Biochemist: The target is the type II toxin-antitoxin system mRNA interferase toxin, RelE/StbE family, from Duganella.
Target sequence: MNARWTRRAAQDRKSLFDYIEQRSVEGAISTDEEIRKMATLIADFPHLGHQGRVSGTFEFDITKQIVLVYRLRPRLQVVEFLRVIHTRRDFP
Starting antibody Fv, HC variable domain then LC variable domain: VH: EVQLVESGGVLVKPGGSLKLSCAASGFTFSSYLMSWVRQTPEKRLEWVATINKAGDTTYYTDDVKGRFTVSRDNARNNLFLQMSHLRSEDTGIYYCSREQGSMGFDFWGRGTTLTVSS VL: DIQMTQSPTSLSVSVGETVTITCRISENVNNGVAWYQQKEGKSPQLLVYAGSYLADGVPSRFSGSGSGTQYSLKINSLQSEDFGNYYCQHRLGPSTTFGGGTKVEIK

A model of the two together, with the target as the first chain:
């Protein structure tokens, strides 16, 4: 499938990068590399994620702290990335 | 028109080696995951191997790990399966197939028959 | 290792009957299920992908359904060209498994 990033997911990804970069530039780069790598893997194997908290979505744990949220558009051959969530920051 | 044409299946003695080929045409070969699937004489379908679009990551069923190597030449639109230490249970029809995400194996070649027998 | 149990193993049916084939899977595969038809002497052909989507050119008498660990292929009003072998497949990740097959033959 082809990966598509929503505006919100792209904003999440940038916000996460900026947050980590304040503490470690190397950590920010490494984390963003992992996000890109896993997004590519999900585009090849879209059913890897578990059922998401929102009906019709899937979730894949990048790390214990970072969750990638996506949905499948099979007729369009698109994996649509909806959110990049930092669980300790973005979940109560 | 999408075409996948397998070749190289023959009779081989146990312990032997063989390389299968699959020629692809009618589509952008480098845009697809490619797989080998075999069909046993009992008509069971068994996934053998998958290679990613770039050809740098390969996946194998446990039964063939260390004996089989899948590769691709994106410049020439060819998929390959190098097999060694062949066993009688490797006997079957070997299909190459393409895959795109959750579409399953949407196109299969006609197959090439491998017989491993003494 | 994800195991798939496809049932029934064979069916003897007449044209016009409704057929249901079931695939039970040892783990939740998140709708990563496909169905294939193989006619005698031919390679498999994709019928259904992602649990319920019909492949291009597949007649609407075919339908896929299910979720989690159980999926079904249904053939409404079976036609003479529908006799053959049917296989389910899961692809959760890089590894994939096919069901044991169902032979659908003339009664």
């Amino acid at each position: 499938m082809n990966a598509r990033w929503t505006r919100r997911a792209a904003q999440d990804r940038k916000s996460l990068f900026d947050y980590i970069e304040q503490r470690s530039v190397e950590g920010a780069i490494s984390t963003d590399e992992e996000i890109r790598k896993m997004a590519t893997l999900i585009a090849d194997f879209p059913h890897l994620g578990h059922q998401g908290r929102v009906s019709g979505t899937f979730e894949f744990d990048i790390t214990k702290q970072i969750v990638l949220v996506y949905r499948l558009r099979p007729r369009l051959q698109v994996v649509e990335f909806l959110r990049v969530i930092h669980t300790r920051r973005d979940f109560p | 028109e999408v075409q996948l044409v397998e070749s190289g299946g023959v009779l081989v003695k146990p312990g032997g080696s063989l390389k299968l080929s699959c020629a692809a045409s009618g589509f952008t070969f480098s845009s697809y995951l490619m797989s080998w699937v075999r069909q046993t004489p009992e008509k069971r379908l068994e996934w053998v191997a998958t290679i990613n679009k770039a050809g740098d990551t390969t996946y194998y069923t446990d039964d063939v790990k260390g004996r089989f190597t899948v590769s691709r030449d994106n410049a020439r639109n060819n998929l390959f399966l190098q097999m060694s230490h062949l066993r009688s249970e490797d006997t079957g029809i070997y299909y190459c197939s393409r895959e795109q995400g959750s579409m399953g194996f949407d196109f299969w070649g006609r197959g090439t028959t491998l017989t491993v027998s003494s | 290792d994800i195991q798939m149990t496809q049932s029934p193993t064979s069916l003897s049916v007449s044209v016009g009957e409704t057929v249901t084939i079931t695939c039970r899977i040892s783990e939740n595969v998140n709708n990563g299920v496909a169905w294939y038809q193989q006619k005698e002497g031919k390679s498999p052909q994709l019928l259904v992908y992602a649990g319920s989507y019909l492949a291009d050119g597949v007649p609407s008498r075919f339908s896929g359904s299910g979720s989690g660990t159980q999926y079904s292929l249904k053939i409404n009003s079976l036609q003479s060209e529908d006799f053959g072998n049917y296989y389910c497949q899961h692809r959760l990740g890089p590894s994939t498994t096919f069901g044991g097959g169902t032979k659908v033959e003339i009664k």
All structures and all changes in binding discussed here are computed predictions; none has been measured.

Biochemist: Numbering is sequential along each chain. The first mutant is G93N/P94K in the LC, two neighbours in CDR-L3. How does it compare with the starting design?

Structural biologist: It is expected to hurt binding, so the starting design stays the best design so far. Originally, LC G93 only grazes target F45 and L48, while LC P94 packs against target F45. In the mutant, N93 packs on target L48 and K94 touches target L41 and F45, so local contact actually grows. The losses are elsewhere: the LC N30 side chain no longer hydrogen-bonds to the backbone of target H47, and the backbone pairing between LC L92 and target L48 disappears. Perhaps the bulkier, charged pair shifts the loop, but the two substitutions can't be separated.

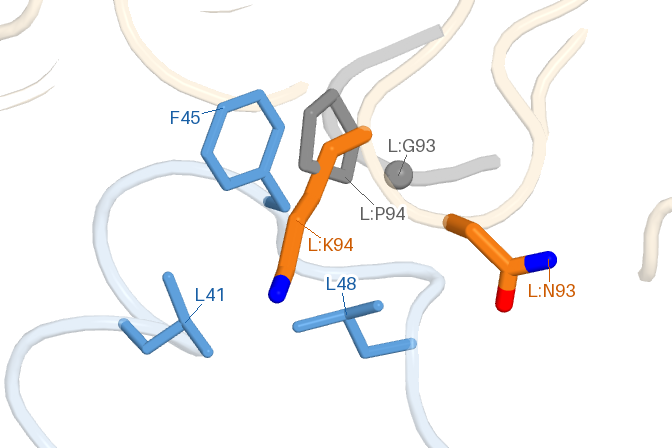
Close-up of LC G93N/P94K with target L41, F45 and L48; the old side chains are gray, the new ones orange and the target's residues blue. Each close-up shows one of several predicted models, with close polar atoms joined by dashes; the text follows the consensus of the predictions, so the two can differ.

Biochemist: Next is N30G/G32D, both in CDR-L1 of the LC.

Structural biologist: A large loss is predicted, and the starting design is kept. LC N30 does a lot there: its backbone hydrogen-bonds to target H47, its side chain hydrogen-bonds to the backbone of target H47 and G49, and it also packs on target F58. The backbone of LC G32 makes another hydrogen bond to target H47. For the mutant, the model settles on no reliable placement, so there are no new contacts to read. Glycine at 30 has no side chain to make the asparagine's hydrogen bonds, which probably contributes; the share due to D32 is unknown.

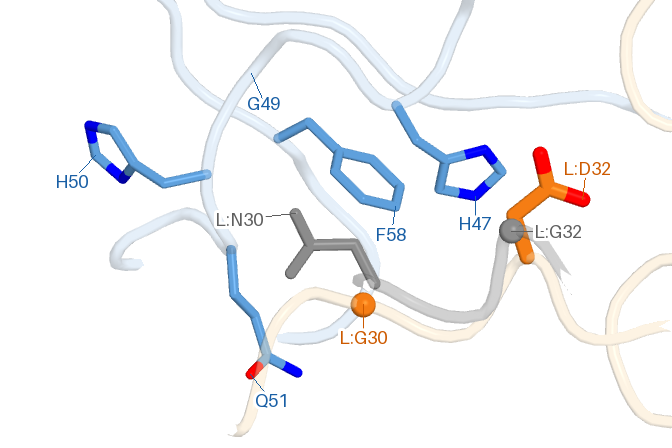
Close-up of LC N30G/G32D with target H47, G49, H50, Q51 and F58.

Biochemist: Now one substitution in each chain: E99F in CDR-H3 of the HC and L92R in CDR-L3 of the LC.

Structural biologist: This mutant is expected to help, and it becomes the best design so far, carrying both changes. HC E99 has no steady contact with the target, whereas F99 packs on target F45. LC L92 packs on target H47 and pairs backbone to backbone with target L48. R92 keeps that pairing and adds a side-chain hydrogen bond to the backbone of L48. HC S102 trades packing on target H47 for a hydrogen bond to it, and LC R91 lets go of target F45. An aromatic ring meeting another aromatic ring is a plausible gain at HC 99, though the pair shares the credit.

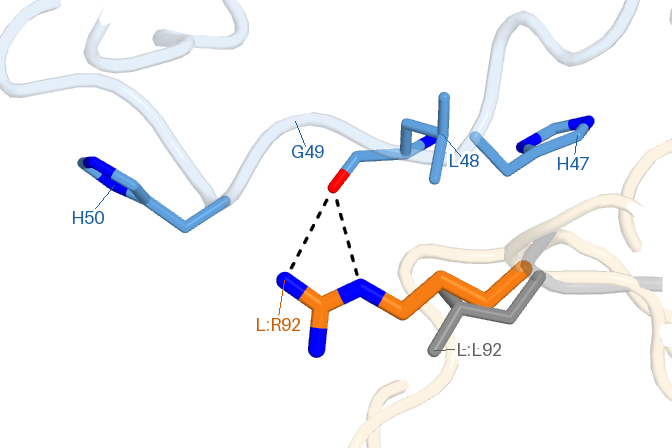
Close-up of LC L92R with target H47, L48, G49 and H50.

Biochemist: Back to CDR-L3, with R92Y/G93Q in the LC.

Structural biologist: Binding is predicted to suffer badly, so R92 and G93 remain. Before the change, R92 holds target L48 through both its backbone and its side chain, and G93 lies lightly against target F45 and L48. The mutant has no dependable modelled pose. Tyrosine lacks arginine's charge, and glutamine puts bulk where there was none; either could matter, and the contacts don't say which.

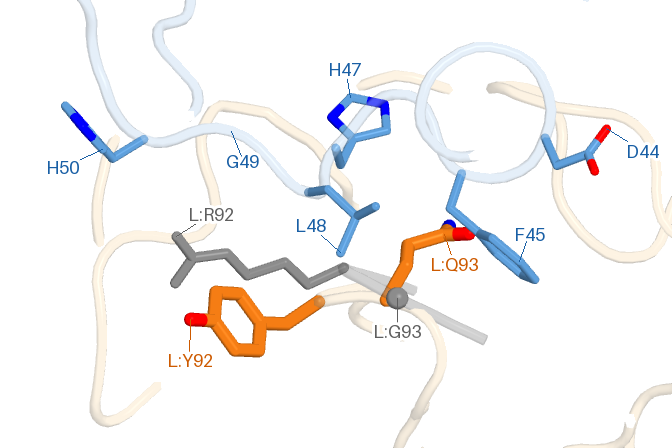
Close-up of LC R92Y/G93Q with target D44, F45, H47, L48, G49 and H50.

Biochemist: What about a single substitution in CDR-H3, Q100Y in the HC?

Structural biologist: That one is expected to help, and Y100 joins the best design so far. HC Q100 packs on target Q77 alone; Y100 reaches both M1 and Q77 of the target. Next door, HC S102 swaps its hydrogen bond to target H47 for two to target Q77, one from its backbone and one from its side chain. LC R92 loses its side-chain hydrogen bond to the backbone of target L48. Since this change stands alone, the predicted gain belongs to it, probably through the larger contact surface of the aromatic ring.

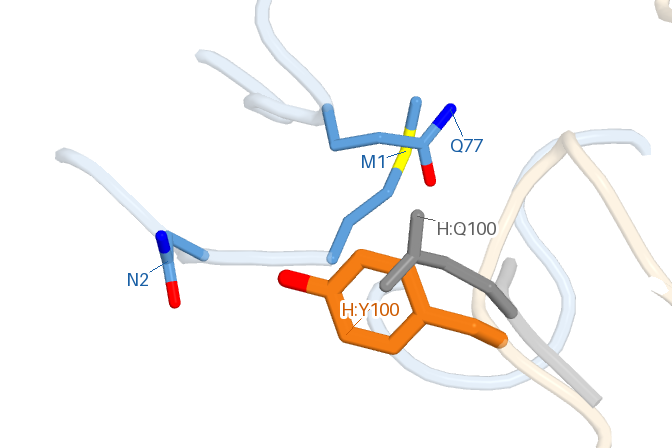
Close-up of HC Q100Y with target M1, N2 and Q77.

Biochemist: Then G101S in the HC with G93Y in the LC, a glycine replaced in each CDR3.

Structural biologist: The prediction is a steep drop, and both glycines stay. HC G101 sits in light contact with target M1, A43, D44, P46 and Q77, and LC G93 with target F45 and L48. No trustworthy pose emerges for the mutant. Both glycines lie close to the target, so added side chains may simply lack room, but the pair doesn't show which one does the damage.

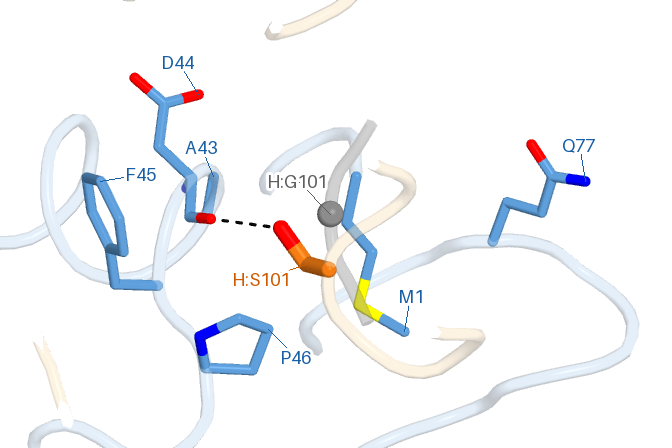
Close-up of HC G101S with target M1, A43, D44, F45, P46 and Q77.

Biochemist: Consider S102W in the HC, on its own in CDR-H3.

Structural biologist: It is expected to hurt a great deal, so S102 is retained. The serine hydrogen-bonds to target Q77 through both backbone and side chain. Tryptophan can't replace the serine's hydroxyl and is far larger, and the model finds no convincing position for it. In this background, the size jump is a reasonable suspect.

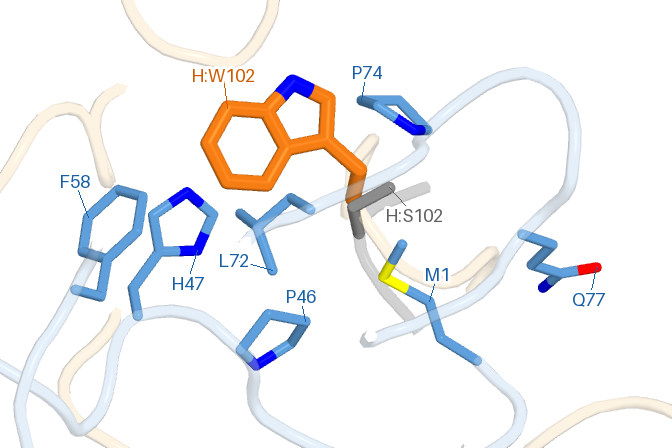
Close-up of HC S102W with target M1, P46, H47, F58, L72, P74 and Q77.

Biochemist: The next mutant joins F99N in the HC, in CDR-H3, to N31Y in the LC, in CDR-L1.

Structural biologist: Much weaker binding is predicted, and neither change is kept. HC F99 packs on target F45, but N99 makes no steady contact. On the LC side, N31 hardly meets target H47, while Y31 packs on it. That new contact does not rescue the mutant, which also loses the backbone hydrogen bond from HC S102 to target Q77. Swapping a nonpolar ring for a small polar group against target F45 likely costs something, though N31Y could also contribute.

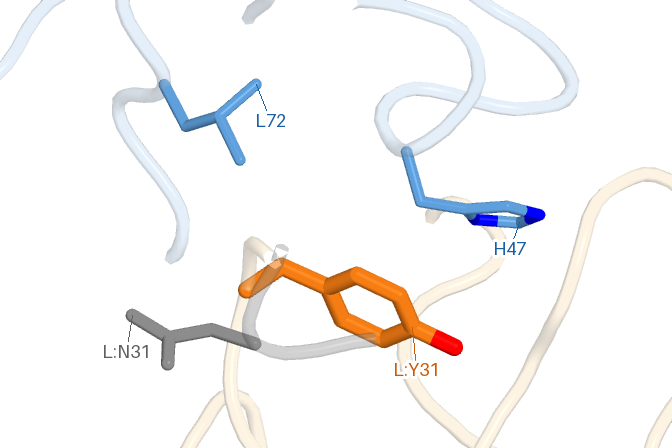
Close-up of LC N31Y with target H47 and L72.

Biochemist: And R92T alone, in CDR-L3 of the LC?

Structural biologist: Expect a large loss; R92 stays in the best design so far. At this point R92 pairs backbone to backbone with target L48. T92 loses that pairing and only skims target H47. Threonine is shorter and uncharged, so it offers less reach, but why the backbone pairing goes as well is not clear from the contacts.

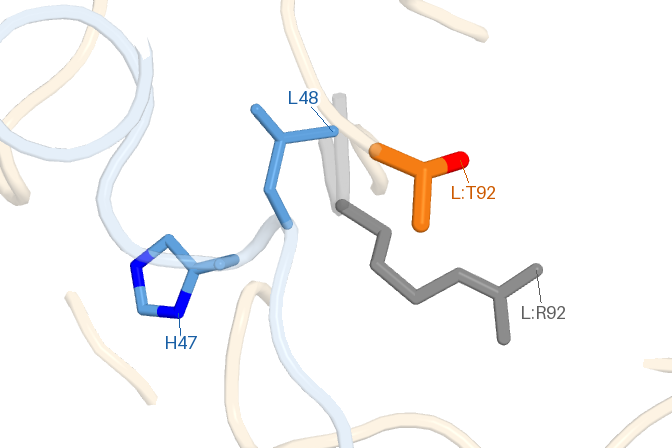
Close-up of LC R92T with target H47 and L48.

Biochemist: S102W in the HC comes up again, this time with R91Y in CDR-L3 of the LC.

Structural biologist: Together they are expected to help, and both enter the best design so far. HC W102 now packs on target M1, H47, L72 and P74, and its backbone hydrogen-bonds to H47, replacing the serine's bonds to Q77. LC R91 only brushes target H47, but Y91 packs on it. Elsewhere, HC Y32 gains a hydrogen bond to target Q77, and HC K53 gains two, to the backbone of M1 and to N2. The price is the loss of packing by HC M103 on target Q77, LC N30 on F58 and LC Y49 on P74. W102 alone is predicted to fail in the same background, so its benefit appears to depend on Y91. R91Y has no test of its own.

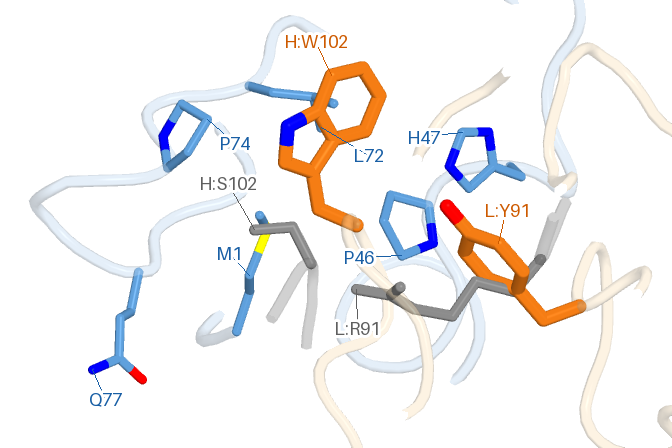
Close-up of HC S102W/LC R91Y with target M1, P46, H47, L72, P74 and Q77.

Biochemist: Two HC tyrosines change next: Y32A in CDR-H1 and Y59D in CDR-H2.

Structural biologist: The mutant is predicted to bind far less well, so both tyrosines are kept. Y32 hydrogen-bonds to target Q77 and Y59 packs on target F45; A32 and D59 make no steady contact. HC Y100 also loses its packing on target M1 and Q77 and its hydrogen bond to the backbone of P74. Alanine can't make a side-chain hydrogen bond, and aspartate sets a charge near a nonpolar ring. Both probably hurt, in unknown proportion.

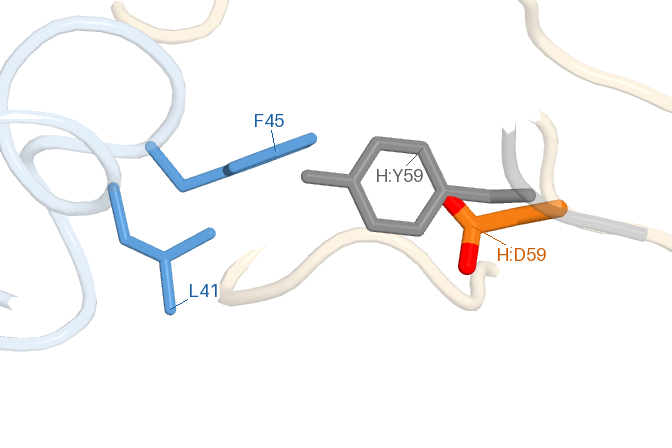
Close-up of HC Y59D with target L41 and F45.

Biochemist: Y100V in the HC is a single change in CDR-H3. Where does it land?

Structural biologist: Roughly level with the best design so far, which keeps Y100. That is surprising from the contacts: Y100 packs on target M1 and Q77 and hydrogen-bonds to the backbone of P74, while V100 has no steady contact. The one visible compensation is a regained backbone pairing between LC R92 and target L48. Whether that balances the loss is uncertain.

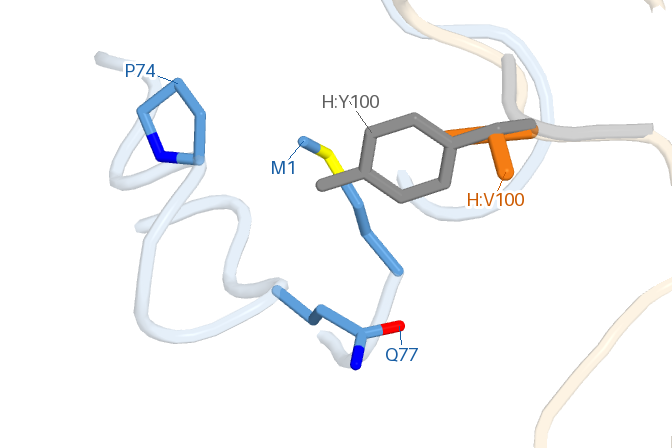
Close-up of HC Y100V with target M1, P74 and Q77.

Biochemist: Now W102T in the HC with R92L in the LC, one in each CDR3.

Structural biologist: This mutant is expected to hurt, so W102 and R92 remain. T102 still packs on target M1, P46 and H47, but it gives up L72, P74 and the backbone hydrogen bond to H47. LC R92 packs on target H47 and L48; L92 keeps H47 and pairs with the L48 backbone. Some contacts return, from HC M103 to target Q77, LC G32 to H47 and LC Y49 to P74. Against that, the hydrogen bonds from HC Y32 and K53 vanish. Threonine's smaller nonpolar surface is a likely part of the cost.

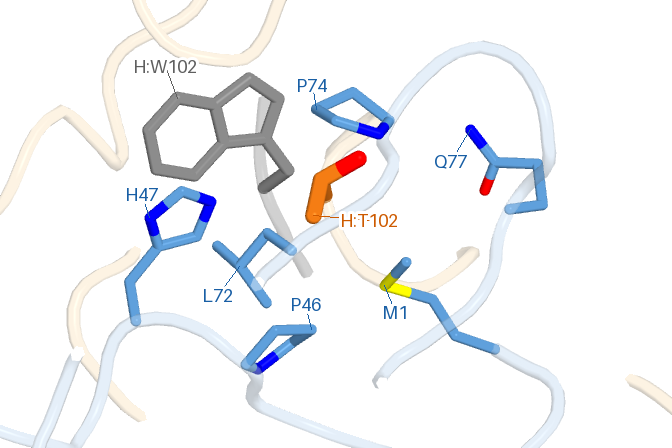
Close-up of HC W102T with target M1, P46, H47, L72, P74 and Q77.

Biochemist: The LC takes two more: G32D in CDR-L1 and P94L in CDR-L3.

Structural biologist: A severe loss is predicted, and the best design so far is unchanged. G32 lies lightly against target H47, and P94 packs on target F45. The mutant yields no pose worth interpreting. Leucine is nonpolar like proline, so lost polarity match can't explain a problem at 94; shape might, or D32's bulk and charge might be to blame.

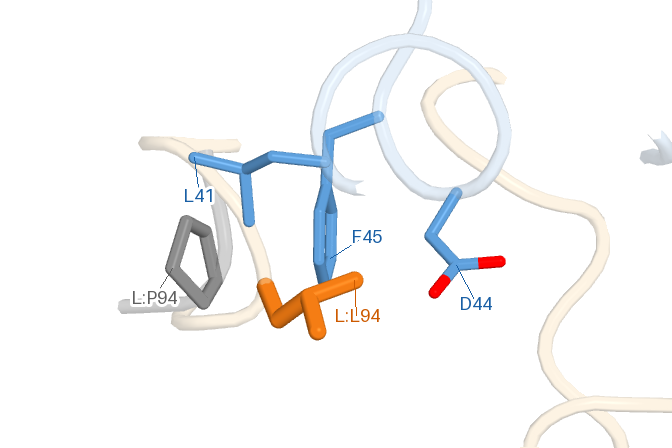
Close-up of LC P94L, laid onto the earlier design's pose, with target L41, D44 and F45.

Biochemist: How about G101L in the HC with R92G in the LC?

Structural biologist: Binding is expected to fall sharply, and neither substitution is carried forward. HC G101 runs close to target D44, P46 and H47, with little contact of its own. LC R92 packs on target H47 and L48, a contact that glycine has no side chain to make. The model gives no reliable pose, so crowding by L101 and the missing arginine both remain possible causes.

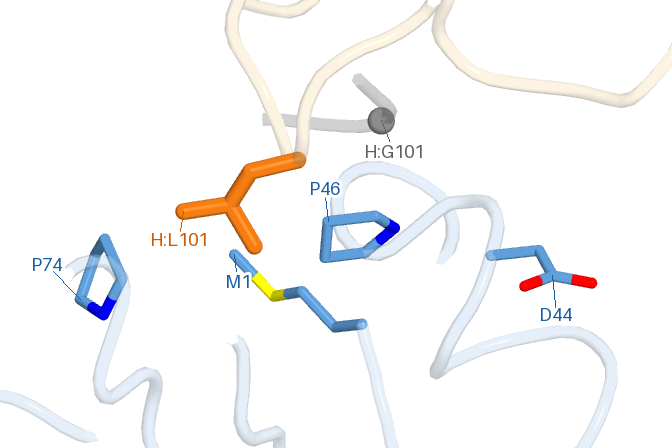
Close-up of HC G101L, laid onto the earlier design's pose, with target M1, D44, P46 and P74.

Biochemist: And N30P/G93L in the LC, spanning CDR-L1 and CDR-L3?

Structural biologist: It is predicted to do much worse, so N30 and G93 stay. N30's backbone hydrogen-bonds to target H47, its side chain hydrogen-bonds to the backbone of H47, L48 and G49, and it packs on H50. Proline lacks the side-chain amide needed for that set. L93 adds bulk at a tight spot, and with no confident placement the two effects can't be divided.

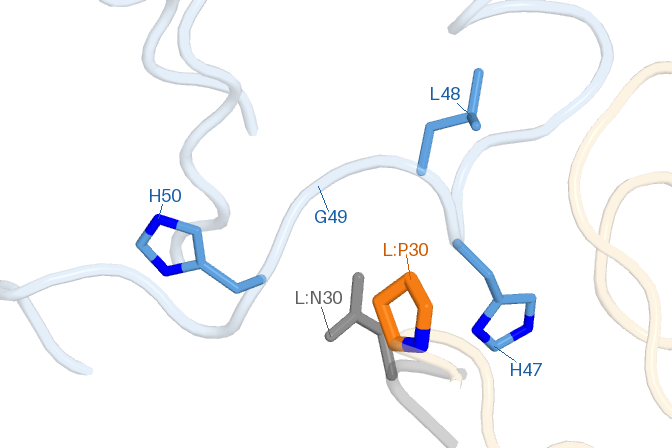
Close-up of LC N30P, laid onto the earlier design's pose, with target H47, L48, G49 and H50.

Biochemist: Which design ends up best overall?

Structural biologist: The one carrying E99F/Q100Y/S102W in the HC and R91Y/L92R in the LC. It is predicted to bind far better than the starting design, with a confidently modelled interface.
Final design, HC then LC: VH: EVQLVESGGVLVKPGGSLKLSCAASGFTFSSYLMSWVRQTPEKRLEWVATINKAGDTTYYTDDVKGRFTVSRDNARNNLFLQMSHLRSEDTGIYYCSRFYGWMGFDFWGRGTTLTVSS VL: DIQMTQSPTSLSVSVGETVTITCRISENVNNGVAWYQQKEGKSPQLLVYAGSYLADGVPSRFSGSGSGTQYSLKINSLQSEDFGNYYCQHYRGPSTTFGGGTKVEIK

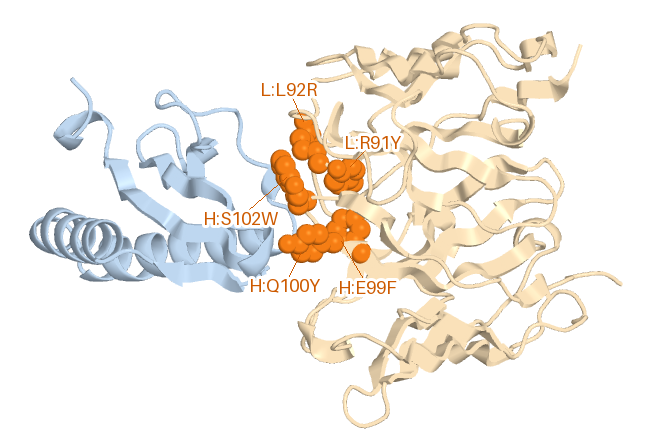
The whole final complex, with the target pale blue, the binder pale orange and the side chains that differ from the start as orange spheres.

Biochemist: So what does this target want from a binder?

Structural biologist: The predictions favor aromatic side chains from the HC over the target's nonpolar patches. F99 and Y59 cover target F45, and W102 spans M1, H47, L72 and P74. W102 comes with a condition: it is favored beside LC Y91, not beside R91. Y100 helps when it replaces glutamine, yet valine does about as well in the later background, so that position looks tolerant.

Biochemist: And the LC?

Structural biologist: Keep N30, whose amide side chain serves the target backbone from H47 to G49; glycine and proline both fare badly there, though always alongside another change. Arginine is the favored residue at 92, and the single change to threonine is the clearest evidence. Be wary of filling the glycines at LC 32, LC 93 and HC 101, or of replacing LC P94. Every such mutant is predicted to be worse, but all of them are pairs, so those warnings are reasonable rather than proven.